Single edits to a minibinder against a Halorussus universal stress protein

A tryptophan on one of the target's helices was the most distinctive residue of the site. The target, a universal stress protein from Halorussus, also presented several leucines there and a helix rich in glutamate. The starting binder had 89 residues and met the site mainly through two helices.

Target sequence: MNVLIPVRFPLTDRNKRALERALSLIDDDPMALVTVLHLNSYPDDERVTRRDLRTVVEREYGDVRADYITRDGFLIEEAVLEEASREEITHVVISEARRRKWVDSLLELLDVSVDIESYLRANLDIELVVVP

Starting binder: HPVRFPPGVTLSSLARHLRYLASRLEYYERRRARILARGAGSARARRRIRKIEALMELVQGFEPATARIRELYEAMARAQGVDPDEGLR

Predicted starting complex, target first:
């Protein structure tokens, strides 16, 4: 079992609830892991590293069975689907599908609408778990 | 109706977005070709191909948005006295 979870940095309260759900999914399987994904979006100058992600997660939850990855990009939908195309992901856990406000503003200006949950449900052939 | 760009939006950040968007279709085409070259007979390989094709469709669906971002970039470059082609190298 490999559970993919996209998170912001630092972790939001919604990210914490979703991460706790993801950790509970792997609790009984020592071969299972959580993959924590962060999308570094332009124009942010301060890049989040895999080590930064590990530090905040381990501070909150201690030593957990997790891998940490970062991606550059613009859309979390792309980052999630791209990762699922690279690795055998079994579950995706998302905290209510929210982009950063500046991405939403840019998409509205461009008259583009992408619903994260609907896109992932249409294009993932794996389990999607949405945590409120 | 009017939309405000976030305070961090600059000529440089728009150029980075344009370069990123322009490269994604070719990147996914190369990944698709690599998987096919290794043999797409397995169910795993076919699932990966479908996901890459969905990514290619997502990128293609942003073509109108890319064109608008390019227009904004070019207007900002001209207003700042910057050659727009130079900034996209």
């Amino acid at each position: 079992m490999n559970v993919l979870i996209p998170v912001r940095f630092p972790l939001t309260d919604r990210n914490k609830r979703a991460l706790e759900r993801a950790l509970s999914l792997i609790d009984d399987d020592p071969m299972a892991l959580v993959t924590v994904l962060h999308l570094n979006s332009y124009p942010d100058d301060e890049r989040v590293t895999r080590r930064d992600l590990r530090t905040v997660v381990e501070r909150e939850y201690g030593d957990v069975r997790a891998d940490y990855i970062t991606r550059d990009g613009f859309l979390i939908e792309e980052a999630v689907l791209e990762e699922a195309s690279r690795e055998e992901i079994t579950h995706v856990v998302i905290s209510e599908a929210r982009r950063r406000k500046w991405v939403d503003s840019l998409l509205e200006l461009l008259d583009v609408s992408v619903d994260i949950e609907s896109y992932l449900r249409a294009n993932l052939d794996i389990e999607l778990v949405v945590v409120p | 109706h009017p939309v405000r760009f976030p305070p961090g939006v600059t000529l440089s950040s728009l150029a980075r977005h344009l370069r990123y968007l322009a490269s994604r279709l070719e990147y996914y085409e190369r990944r698709r070709a690599r998987i096919l070259a290794r043999g797409a007979g397995s169910a795993r390989a076919r699932r990966r191909i479908r996901k890459i094709e969905a990514l290619m469709e997502l990128v293609q669906g942003f073509e109108p948005a890319t064109a608008r971002i390019r227009e904004l970039y070019e207007a900002m470059a001209r207003a700042q006295g910057v050659d727009p082609d130079e900034g996209l190298r």

All structures and effects on binding described here came from computational prediction, not from laboratory testing. Each round made one edit to the parent sequence, meaning the best binder up to that point.

Round 1 tested R47L in the binder's second helix, where the arginine formed a salt bridge with target E88. Benchmarked against the parent sequence, the variant ranked lower for predicted binding and was dropped. The leucine packed against target D125, and probably suited these acidic surroundings less well than a positive charge.

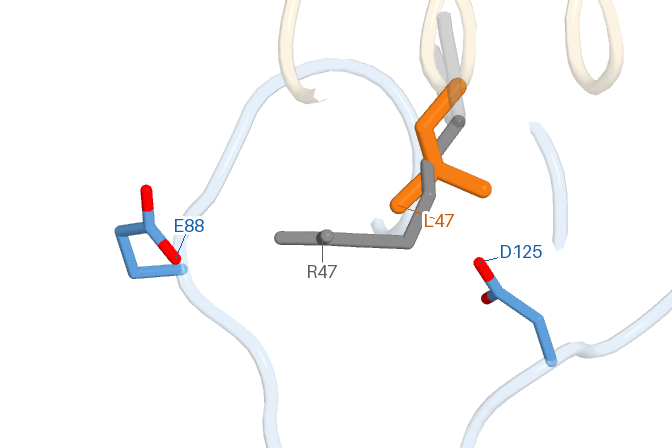
R47L beside target E88 and D125, with the old side chain in gray, the new one in orange and target residues in blue. Here and below, any dashes link polar atoms that lie close in one sampled model; some don't hold up in repeat predictions, and the text doesn't count them.

Round 2 made the edit K51W in the same helix. The lysine lay against target L81, A84 and S85 and paired with target D125. The predicted effect on binding was negative, and the edit was discarded. The variant could not be placed reliably, so any explanation is tentative, but tryptophan adds bulk and cannot form the salt bridge.

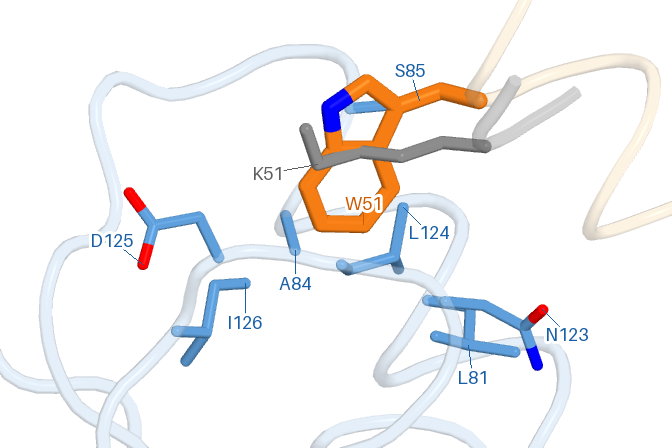
K51W with nearby target residues, including L81, A84, S85 and D125.

Round 3 introduced L55N one turn further along, where the leucine rested on target E78, L81 and E82. With this edit, the binder was expected to bind better, and it became the parent sequence. The asparagine still packed against target E78 and L81, and the position gained hydrogen bonds to target Y119 and the E78 backbone. A small amide apparently suited this partly polar spot. Binder R47 also switched its salt bridge from target E88 to D125.

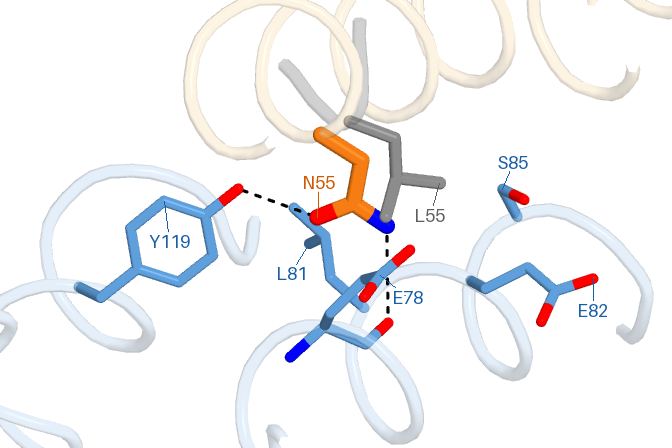
L55N among target E78, L81, E82, S85 and Y119.

Round 4 tested V3L in the binder's N-terminal loop. The valine had touched target L109 in the starting design but had no stable partner in the current parent sequence. The variant ranked lower for predicted binding and was set aside. The leucine found no partner either, while binder P6 lost contact with target L109, perhaps because the loop shifted.

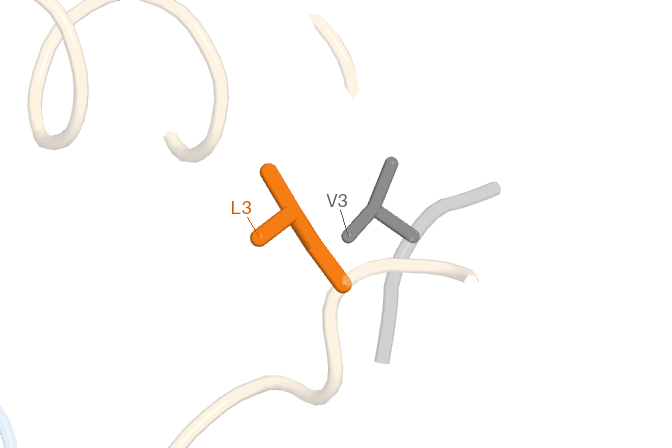
V3L, with no target residue near enough to show.

Round 5 made the edit K51T, replacing the lysine that lay on target L81, A84 and S85 and paired with D125. The computed effect on binding was negative, so the lysine stayed. Threonine kept target L81 and S85 but lost A84 and the salt bridge. Together with K51W, this suggested that the position favored a long, slender, positive side chain.

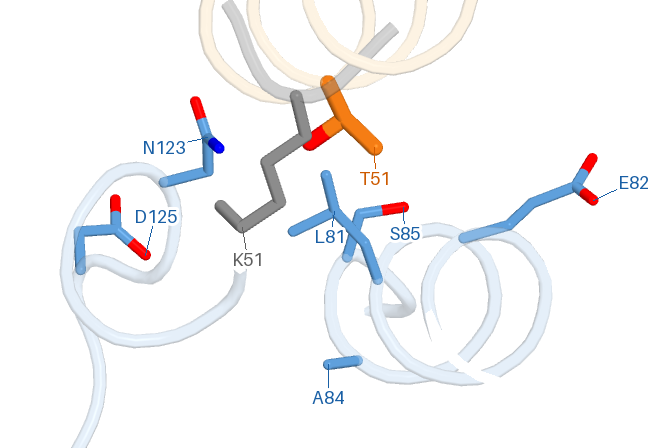
K51T with nearby target residues, including L81, A84, S85 and D125.

Round 6 introduced S13Q in the binder's first helix, at a serine with no consistent target contact. The edited binder was predicted to bind worse and was not kept. Glutamine reached target W102, but binder R31 and R48 lost their hydrogen bonds to target S85. The local gain may have come at the expense of fit elsewhere.

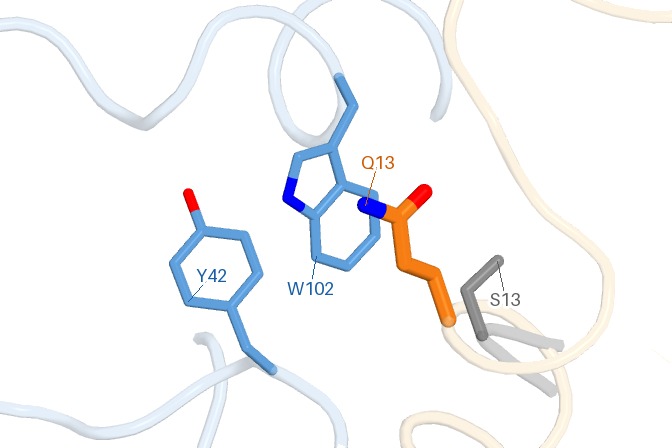
S13Q near target Y42 and W102.

Round 7 tested F62K in the second helix, where the phenylalanine sat against target F74, L75, L107 and V112. Compared with the parent sequence, the variant ranked far lower for predicted binding and was rejected. No dependable bound arrangement emerged. Placing a charge among these nonpolar residues would probably be costly, as would losing the ring's packing.

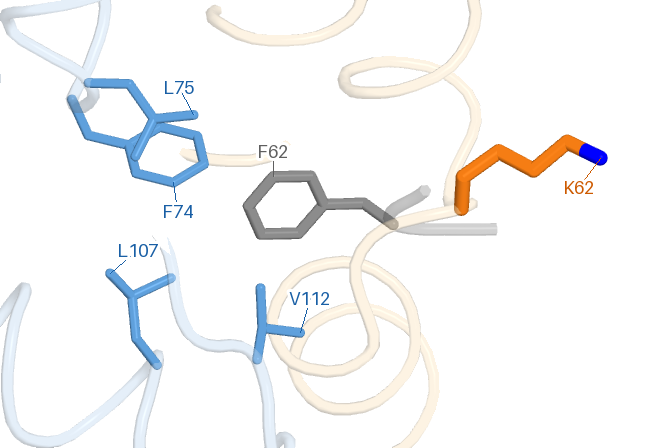
F62K overlaid on the earlier design's pose, with target F74, L75, L107 and V112.

Round 8 made the edit I69G, further along that helix, where the isoleucine packed against target L110. The predicted effect on binding was strongly negative, and the isoleucine was retained. Glycine only grazed target L110. Lost hydrophobic packing and glycine's tendency to loosen helices could both have contributed.

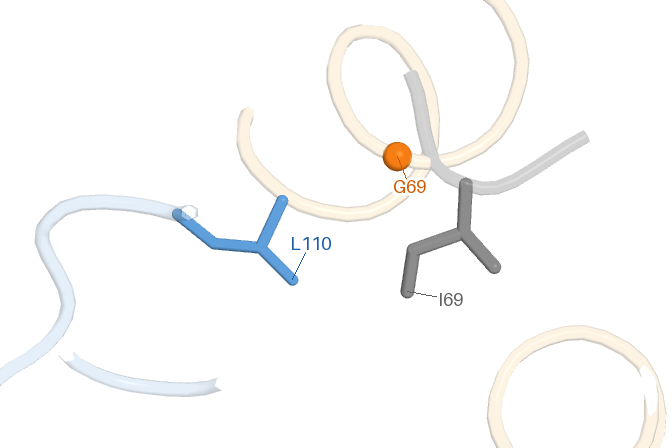
I69G beside target L110.

Round 9 introduced R68Y at the neighboring arginine, which also leaned on target L110. With tyrosine in place, the binder was expected to bind much worse, and the edit was dropped. Its position on the target was too uncertain to assign contacts. A rigid ring may have fitted poorly where a flexible chain had lain.

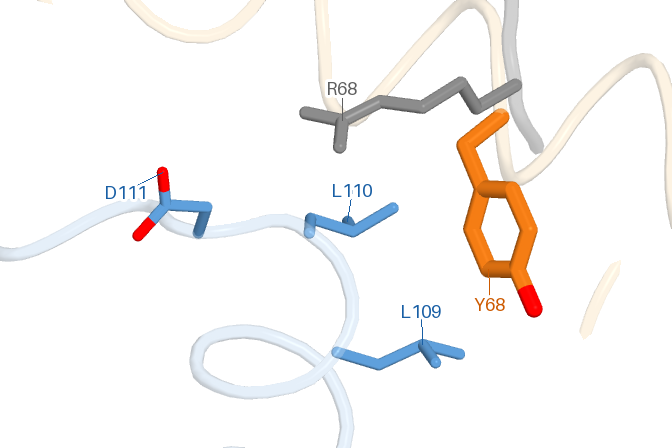
R68Y overlaid on the earlier design's pose, with target L109, L110 and D111.

Round 10 tested H17M in the first helix, where the histidine touched target F74 and L106. The variant ranked far higher for predicted binding and became the parent sequence, now carrying L55N/H17M. Methionine kept those contacts and added target W102. Binder V9 and S13 also settled against W102, and binder P6 against target L106. A flexible, nonpolar side chain probably filled this aromatic and leucine surface better than the polar histidine ring.

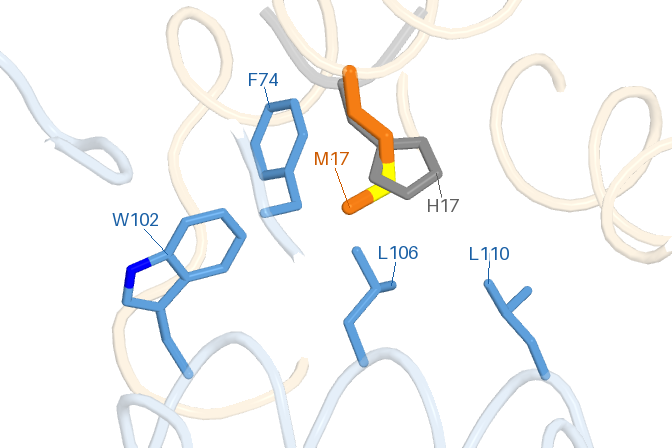
H17M among target F74, W102, L106 and L110.

Round 11 repeated S13Q on the new parent sequence, in which the serine touched target W102. The modelled effect on binding was negative, so the serine stayed. Glutamine touched the same tryptophan, while binder P6 lost target L106 and binder R31 and R48 gave up contacts with target S85. Both tests suggested that the longer side chain disturbed the wider fit.

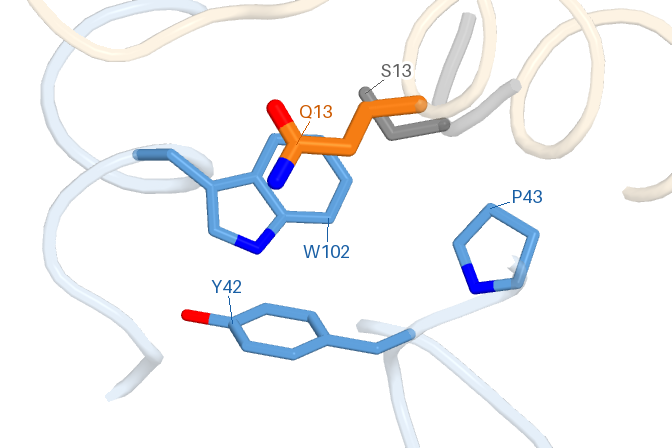
S13Q near target Y42, P43 and W102.

Round 12 made the edit A65I in the second helix, where the alanine contacted target L110. The edited binder was expected to bind about equally well, and the parent sequence was unchanged. Isoleucine touched target V112 as well as L110, so there seemed to be room for it but little to gain.

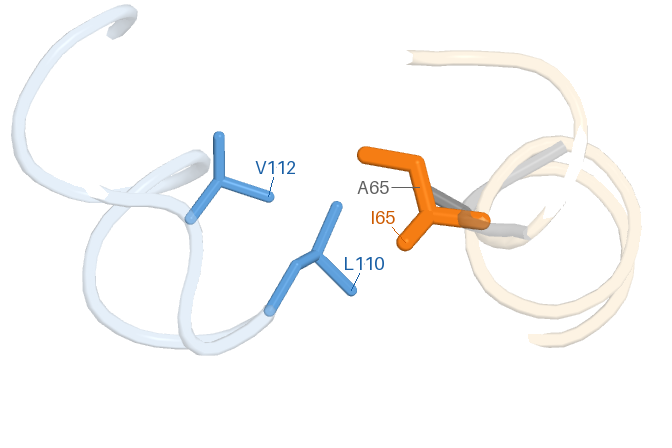
A65I beside target L110 and V112.

Round 13 tested T66V at the adjacent threonine, which made no lasting contact with the target. The variant ranked roughly level with the parent sequence for predicted binding and was not adopted. Valine likewise stayed off the target, consistent with a similarly shaped replacement outside the interface.

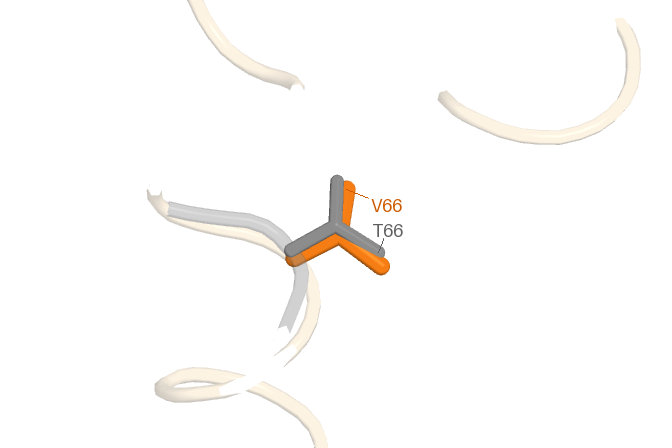
T66V, with no target residue within drawing range.

Round 14 introduced R50V, also in the second helix. This arginine had paired with target D125 in the starting design but no longer had a regular partner. The predicted effect on binding was about neutral, and the edit was not carried forward. Valine made no stable contact. Binder R47 and K51 already paired with target D125, which may have made this charge dispensable.

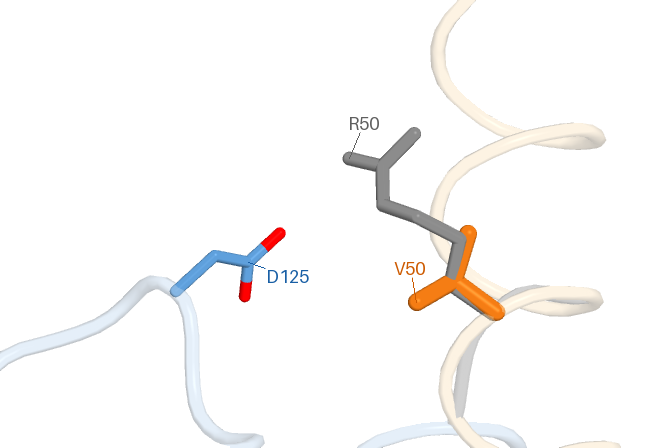
R50V near target D125.

Round 15 made the edit P64A, at a second-helix proline with no persistent target contact. With alanine there, the binder was predicted to bind worse, so the proline remained. Alanine did not engage the target either, but binder P6, S13 and L14 lost contacts with target L109, W102 and L106, respectively. The proline may have shaped the helix in a way that positioned other parts of the binder.

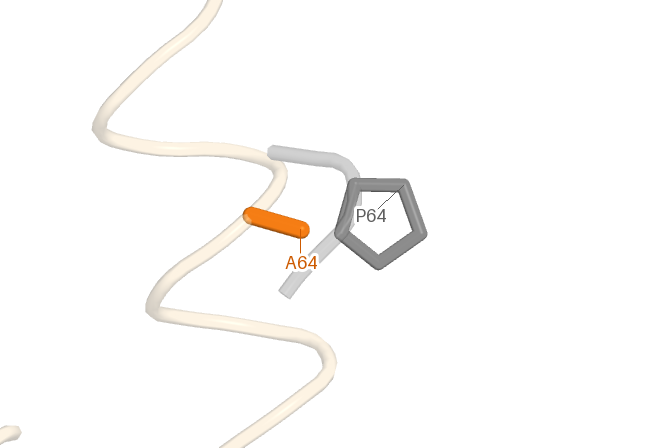
P64A, with no target residue close enough to appear.

Round 16 tested R68Q, replacing the arginine that rested on target L110. Against the parent sequence, the variant ranked lower for predicted binding and was discarded. Glutamine still touched target L110, although some contacts elsewhere were lost, including binder P6 with target L106. The local contacts did not explain why arginine outperformed both glutamine and tyrosine.

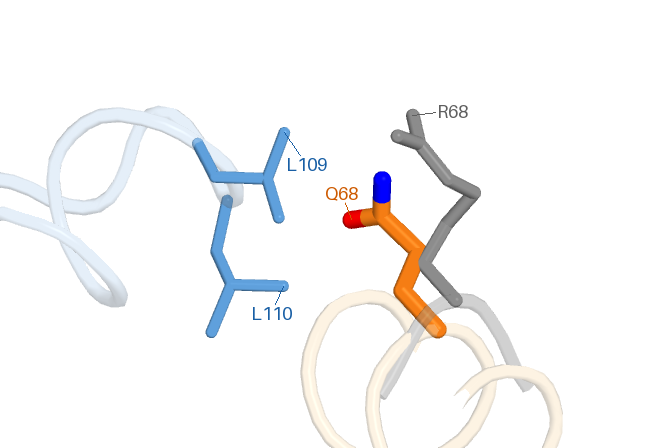
R68Q beside target L109 and L110.

The best design overall carried H17M/L55N. It ranked far above the starting binder for predicted binding, and its interface was modelled with confidence.

Final binder: HPVRFPPGVTLSSLARMLRYLASRLEYYERRRARILARGAGSARARRRIRKIEANMELVQGFEPATARIRELYEAMARAQGVDPDEGLR

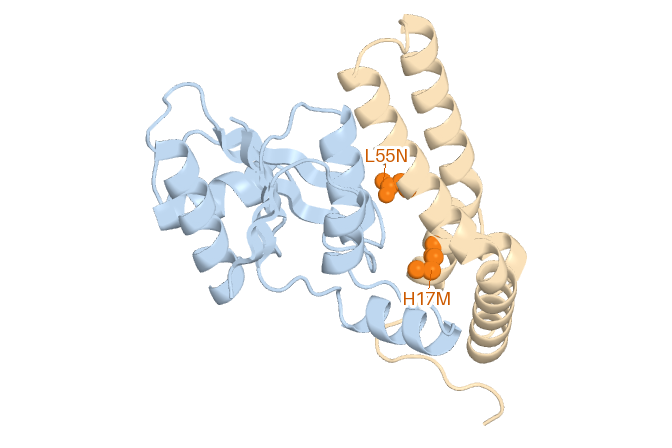
The final complex, with the target in pale blue, the binder in pale orange and the side chains that differ from the start as orange spheres.

The predictions favored nonpolar side chains against the target's hydrophobic surface: methionine at binder position 17 for target F74, W102 and L106, phenylalanine at 62 for target L75, L107 and V112, and isoleucine at 69 for target L110. On the polar side, they favored asparagine at binder position 55 to hydrogen bond with target E78 and Y119, and the positive charges of binder R47 and K51 near target D125. Binder Y20, R24, Y27 and Y28 engaged target E78 or E82, although no edit tested them.

The changes most strongly disfavored by the predictions were lysine at binder position 62, glycine at 69 and tyrosine at 68. Binder S13, P64 and R68 were best left alone, as was V3, while positions 50, 65 and 66 tolerated the nonpolar replacements tried. An added contact did not by itself improve predicted binding, and residues that did not touch the target were not always free to change.